# A nanobody against a MoaD/ThiS family protein

The target is a MoaD/ThiS family protein from a Thermoprotei archaeon.

Target sequence: MIVNDSSMRLYVRFYARIKEEMGREAVNLNVKGSAMNIIDLLRILSKDKKMRKGTLIDYYLQGKLLIAVNEEIIRRNEEGKLILKDGDIIDIMPLPSGG

Starting nanobody, numbered sequentially along the chain: QVQLVESGGGLVQAGGSLRLSCAASGFTFSDNAMHWYRQAPGKEREWVAAIEPDGSITHYADSVKGRFTISRDNAKNTVYLQMNSLKPEDTAVYYCNVLIDIGGFNYEAYWGQGTQVTVSA

Folding the sequences together gives this model.
């Protein structure tokens, strides 16, 4: 783990049911003190009482999220490997139920 | 301006105990939930425990339930992690974390630099 003193600014957008459960369509997040991957992001957003529900990480663990970073969909096994960078735009949307 | 400083890590034999502290400054500590995370070498960082702003509700990862206790002292701006019945798999750098709502759909997330815990057989 590399400790980083510089800040990282993320723009996180929520869609459809995720937007409704989060109670807002987007947040700006400034991260200081550490690099973060997508899973770190989901966990910290899930535990803030100021969000409407702490269920975002649960949706992820249930395979119910589709996540894009800078308009590129992230494959399921790669969320823990992608280190977020300053200026990243993250889109979080529901994965449709299987037909 | 916001600072989180972890302390209390060290080397301990399996079955032993350690108490970690995270001293916080630069924000209204009592308005914010506090979290502990850990990261073992070569592994993803994992969440360990959380405590609500007034200390009334605590949450734990299954791997530490019954062995770890998170607490806070809002007069001292400090969150604690009491770790009992330690196992070698608890070896990791432990991090304190806070997510602060600064208004206008803006949040700041802060991580401390961490404190090393090493549990030997």

Nothing here rests on binding measurements; every structure and every effect is a prediction.

## 1. F105→N

The F105→N mutant is predicted to bind more tightly than the starting design. In the binder's CDR3, F105 lies against target R24 while its backbone hydrogen-bonds to the backbone of target N28. Asparagine gives up the R24 contact and keeps the backbone pairing. The ring therefore seems dispensable, and a small polar side chain may suit the spot better, though no new contact at this position explains the gain. This mutant becomes the current lead.

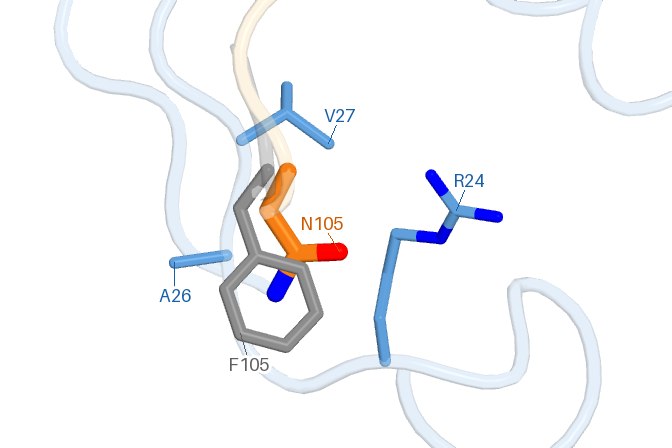
F105→N near target R24, A26 and V27, with the old side chain in gray, the new one in orange and target residues in blue. The close-ups each come from a single predicted structure, whose polar contacts are dashed; the description keeps to bonds found in a majority of the models.

## 2. N106→Y

For N106→Y, the prediction is a large impairment relative to the current lead. N106, the next residue in CDR3, hydrogen-bonds to N28 on a target strand. With tyrosine, the complex cannot be modelled reliably, so the new side chain's contacts are unknown. A long aromatic group probably cannot reproduce the short reach of the asparagine amide. The lead keeps N106.

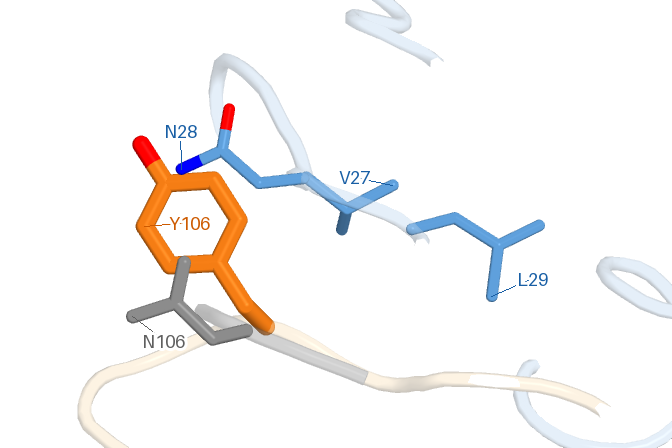
N106→Y laid onto the lead's pose, beside target V27, N28 and L29.

## 3. L99→N

With L99→N, predicted binding weakens sharply. In the current lead, this CDR3 leucine rests against target D48, and the mutant has no dependable binding mode. Leucine and asparagine are similar in size, which suggests that polarity is the problem: an amide tucked into an interface needs hydrogen-bond partners to make up for the water it sheds, whereas a hydrocarbon does not. L99 stays.

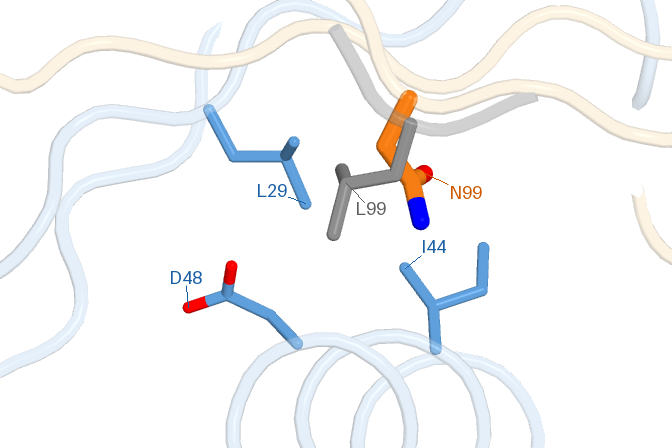
L99→N placed on the lead's pose, with target L29, I44 and D48.

## 4. H35→Y

The H35→Y mutant is expected to bind far less tightly than the current lead. H35, in the binder's CDR1, sits against K47 on a target helix. Tyrosine is also aromatic, but it leaves the placement of the nanobody uncertain. Its greater length may crowd the helix, and it lacks the ring nitrogens that let histidine form hydrogen bonds at close range. The mutation is dropped.

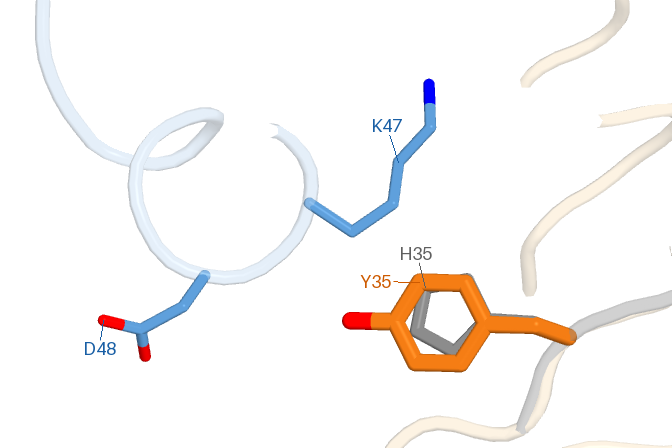
H35→Y overlaid on the lead's pose, next to target K47 and D48.

## 5. Y107→R

Y107→R is a probable major setback for binding. In the current lead, this CDR3 tyrosine hydrogen-bonds to target R24 and D48, lies against V27 and D48, and pairs its backbone with target N28 and N30. Arginine could in principle form a salt bridge with D48, yet no convincing complex emerges. Losing the ring and bringing a positive charge near R24 may both contribute. Tyrosine is retained.

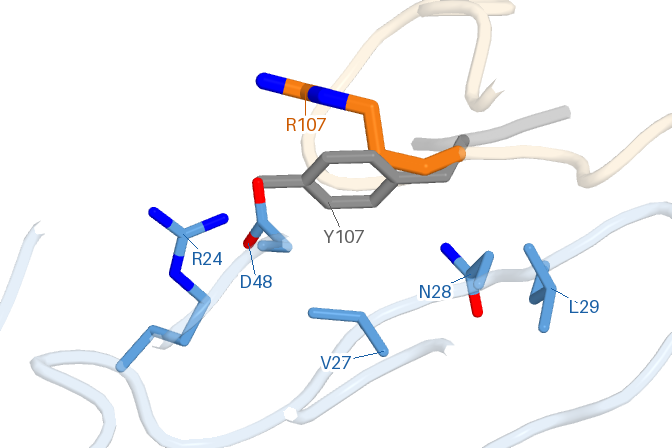
Y107→R laid onto the lead's pose, among target R24, V27, N28, L29 and D48.

## 6. A109→S

With A109→S, predicted binding improves over the current lead. Both residues do the same job in CDR3, forming backbone hydrogen bonds with target N30 and K32 and nestling against target V31. Serine adds a hydroxyl while staying small, which probably lets it preserve this close strand pairing.

The gains appear in the binder's CDR1, where N32 now hydrogen-bonds to target K50, and H35 both touches and hydrogen-bonds to target D48. The mutation may let the nanobody settle a little differently, although the contacts do not show how. The current lead now carries F105→N and A109→S.

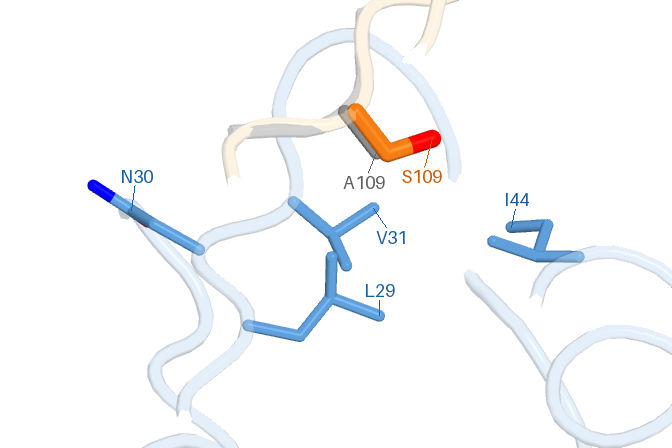
A109→S with target L29, N30, V31 and I44.

## 7. D101→L

The D101→L mutant is predicted to bind much more weakly than the current lead. D101, in CDR3, only grazes target K50, yet leucine leaves the complex without a trustworthy model. So slight a contact does not explain the loss. The aspartate may attract the lysine from a distance, or it may help hold the binder's loop in shape. D101 is kept.

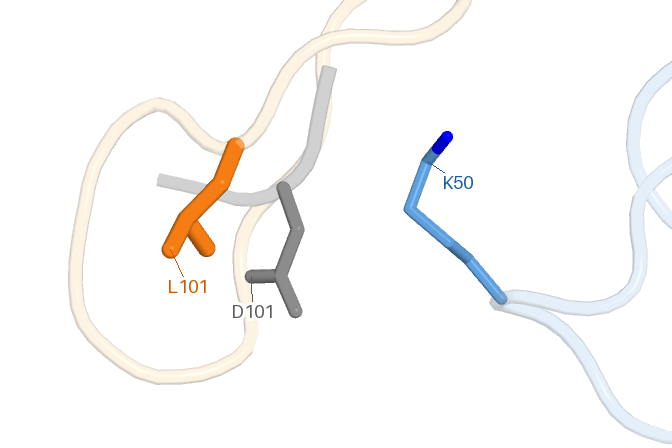
D101→L placed on the lead's pose, near target K50.

## 8. E52→G

For E52→G, the computed outcome is a severe impairment. E52, in the binder's CDR2, lies against target K49, with which it forms a salt bridge in the starting design. Glycine removes both the contact surface and the negative charge, and it makes the backbone more flexible. Any of these could be why the mutant finds no reliable position on the target. The lead retains glutamate.

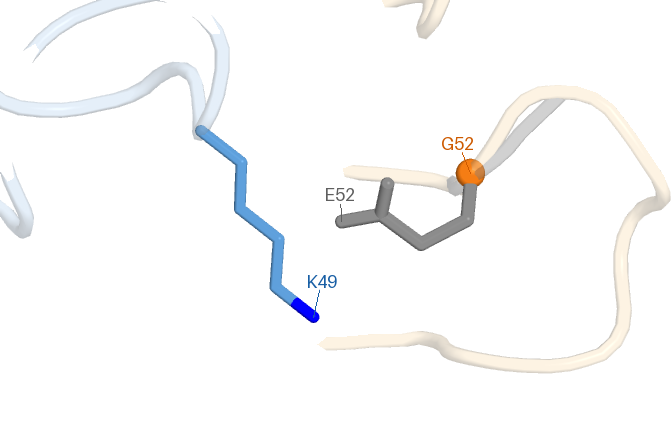
E52→G overlaid on the lead's pose, beside target K49.

## 9. Y107→R

With Y107→R, this time in the lead that carries S109, predicted binding again falls steeply. Binder Y107 now rests against target V27, K50 and M51, while still hydrogen-bonding to R24 and pairing its backbone with N28 and N30. Arginine once more gives no credible binding mode. A site that combines nonpolar surface with arginine and lysine neighbours seems poorly suited to another positive charge. The lead is unchanged.

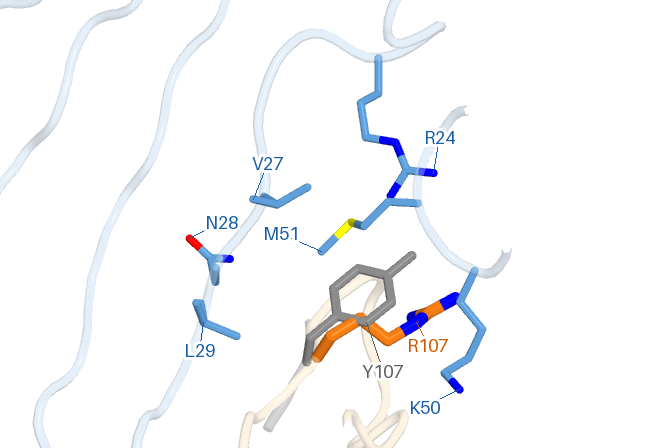
Y107→R laid onto the lead's pose, with target R24, V27, N28, L29, K50 and M51.

## 10. Y107→D

The Y107→D mutant is expected to bind far less tightly than the current lead. A negative charge might seem a good match for target R24 and K50, but the complex cannot be placed with confidence. Aspartate is short and offers little to replace the tyrosine ring against target V27 and M51. Since both charges fare badly, repulsion alone is unlikely to explain this position's sensitivity. Y107 stays.

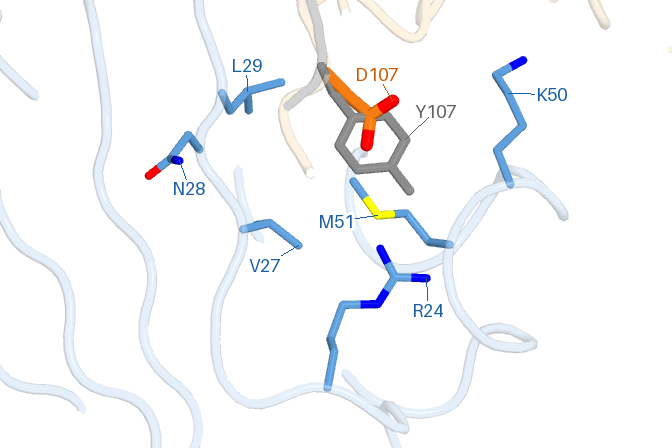
Y107→D placed on the lead's pose, near target R24, V27, K50 and M51.

## 11. E108→R

E108→R is predicted to be a large impairment. This CDR3 glutamate only brushes target L29 and N30, and the arginine mutant yields no dependable complex. The direct contacts say little about why. Reversing the charge may be unfavourable near a target surface rich in lysine and arginine, or it may disturb the binder segment whose residues 107 and 109 pair with the target strand. The mutation is set aside.

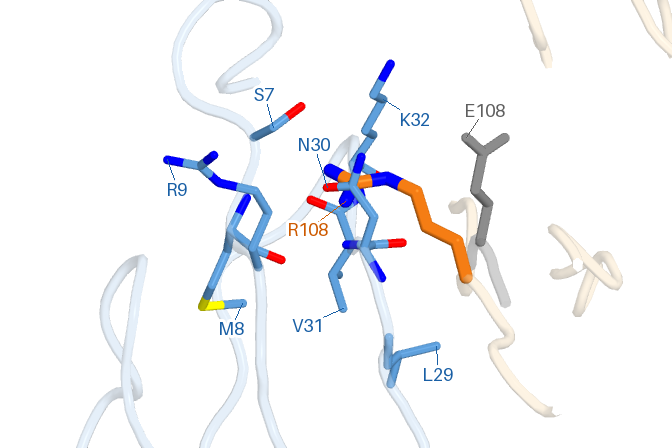
E108→R overlaid on the lead's pose, with target residues including R9, L29, N30 and K32.

## 12. Y110→R

With Y110→R, computed binding weakens greatly. Y110, at the end of the binder's CDR3, lies against target K32. An aromatic ring is a natural partner for lysine, since it can cover the hydrocarbon stem and interact favourably with the charged tip. Arginine would instead put like charges side by side, a plausible reason why no well-defined pose is found. The lead keeps Y110.

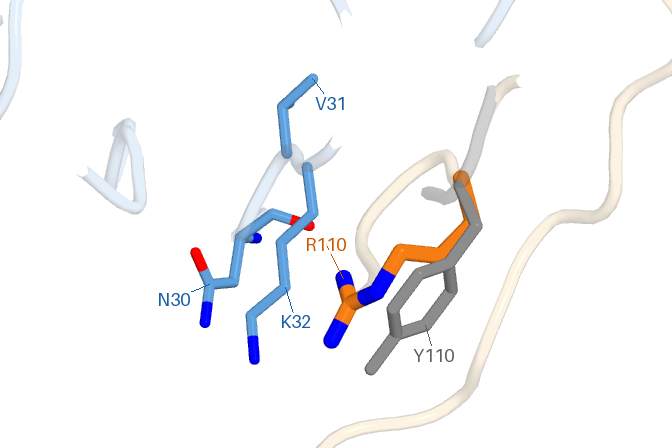
Y110→R laid onto the lead's pose, beside target N30, V31 and K32.

## 13. H35→N

The H35→N mutant is predicted to bind much less tightly than the current lead. Binder H35 rests against target K47 and D48 and hydrogen-bonds to D48. In the mutant, the nanobody docks differently, and the asparagine hydrogen-bonds to target N37 and D40 instead. These bonds belong to another arrangement, so they do not add to the existing interface. With larger tyrosine and smaller asparagine both doing poorly, the site appears to favour histidine's combination of a compact ring and polar atoms. H35 is retained.

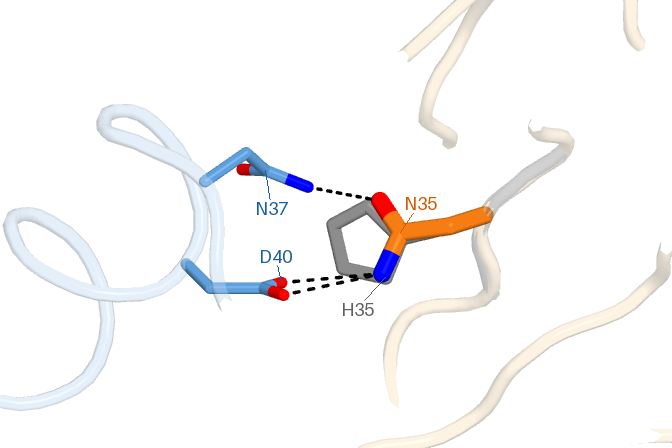
H35→N with the old binder laid onto the new pose, near target N37 and D40.

## 14. Y107→N

For Y107→N, the prediction is a heavy loss against the current lead. Asparagine is neutral and can form hydrogen bonds, but the mutant has no reliable docked structure. The amide is probably too short to reach target R24 as tyrosine does, and too polar to substitute for the ring against target V27, K50 and M51. The lead does not change.

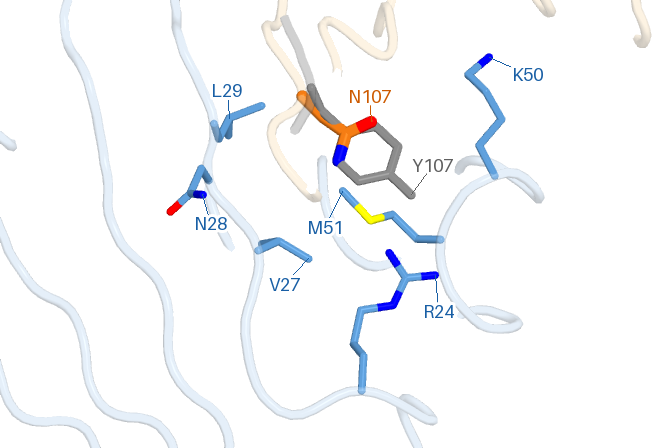
Y107→N placed on the lead's pose, among target R24, V27, K50 and M51.

## 15. Y107→G

With Y107→G, predicted binding drops sharply. Glycine could in principle still pair its backbone with target N28 and N30, but the model settles on no convincing complex. This suggests that the pairing needs support from the side chain. Removing tyrosine would leave a gap beside target V27 and M51 and loosen the binder's CDR3. The mutation is not carried forward.

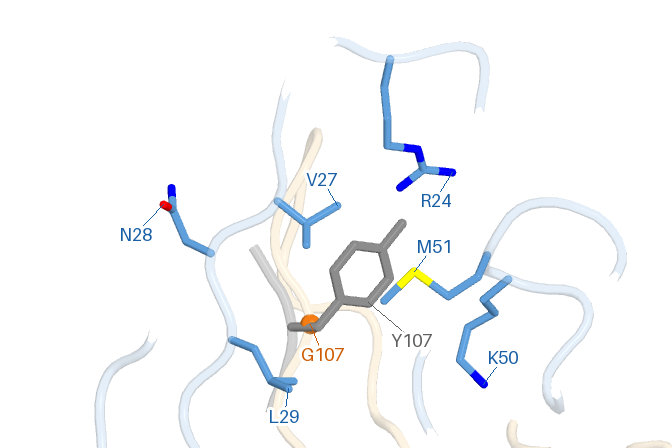
Y107→G overlaid on the lead's pose, with target R24, V27, N28 and M51.

## 16. N32→R

The N32→R mutant is expected to bind far more weakly than the current lead. N32, in the binder's CDR1, makes the hydrogen bond to target K50 that appears with A109→S. The arginine mutant cannot be positioned reliably. Asparagine can accept a hydrogen bond from lysine, whereas arginine is a bulkier donor that would probably repel it. N32 stays.

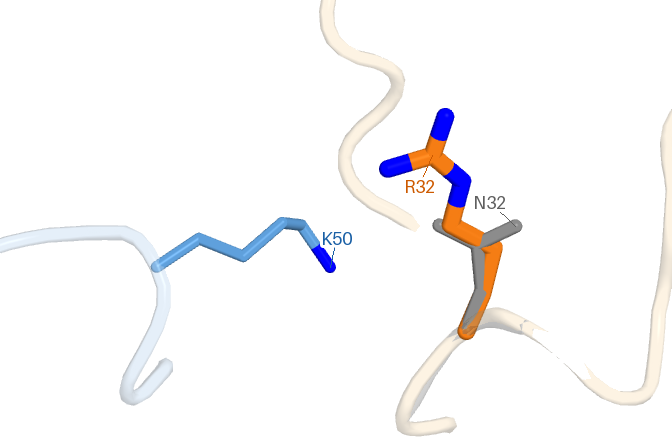
N32→R laid onto the lead's pose, next to target K50.

## 17. Y107→I

Y107→I is a probable major impairment, and it changes how the nanobody docks. Binder Y107 pairs its backbone with target N28 and N30, but isoleucine pairs with N30 and K32 and lies against target V31 and I44. It thus takes roughly the place that binder S109 holds in the current lead, as though CDR3 had slid along the target strand. Hydrophobicity alone seems insufficient: every replacement tried at 107 lacks tyrosine's combination of an aromatic ring and a hydroxyl that reaches target R24. The lead keeps Y107.

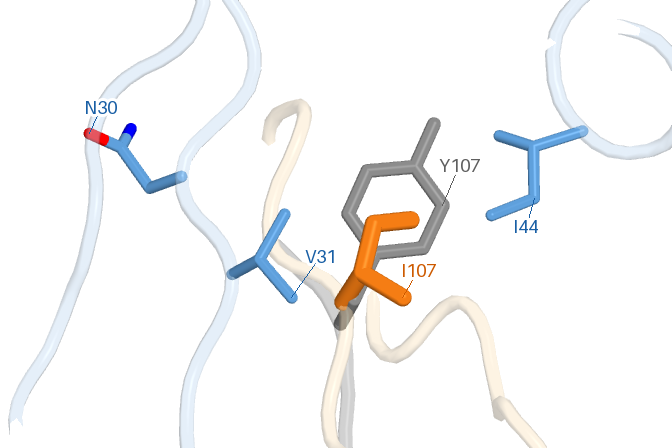
Y107→I with the old binder laid onto the new pose, beside target N30, V31 and I44.

## The best design and what the target wants

The best design carries F105→N and A109→S. It is predicted to bind far better than the starting nanobody, and its interface is modelled with confidence.

Final sequence: QVQLVESGGGLVQAGGSLRLSCAASGFTFSDNAMHWYRQAPGKEREWVAAIEPDGSITHYADSVKGRFTISRDNAKNTVYLQMNSLKPEDTAVYYCNVLIDIGGNNYESYWGQGTQVTVSA

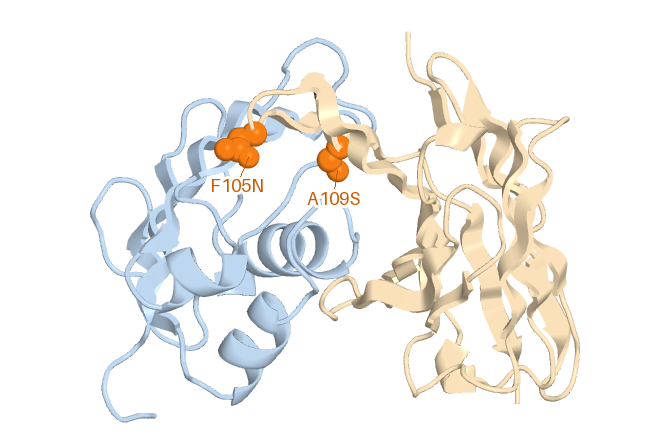
The whole final complex, with the target in pale blue, the binder in pale orange and the side chains that differ from the start as orange spheres.

The predictions favour a CDR3 that runs along the target strand from N28 to K32, held by backbone hydrogen bonds from binder residues 105, 107 and 109 and framework W111. Small polar side chains suit 105, 106 and 109: asparagine, asparagine and serine. Tyrosine is preferred at 107, against target R24, V27, K50 and M51, and at 110, against target K32. Nonpolar leucine suits 99, where it meets target I44, D48, K50 and M51.

Around the target's lysine-rich stretch from K47 to K50, the models favour polar and acidic partners on the binder: H35 for D48, N32 for K50, E52 beside K49 and D101 near K50. The binder's framework completes the interface, with R45 forming a salt bridge to target D40, Y37 against target R43, W47 against target K47, and W111 against target M36 and I44. These framework positions are not mutated here, so their preferences remain untested.

The predictions argue against arginine at binder positions 32, 107, 108 and 110, against tyrosine at 35 or 106, against asparagine at 35 or 99, and against giving up the ring at 107. They also favour keeping the acidic side chains at 52, 101 and 108, even where these make little direct contact with the target.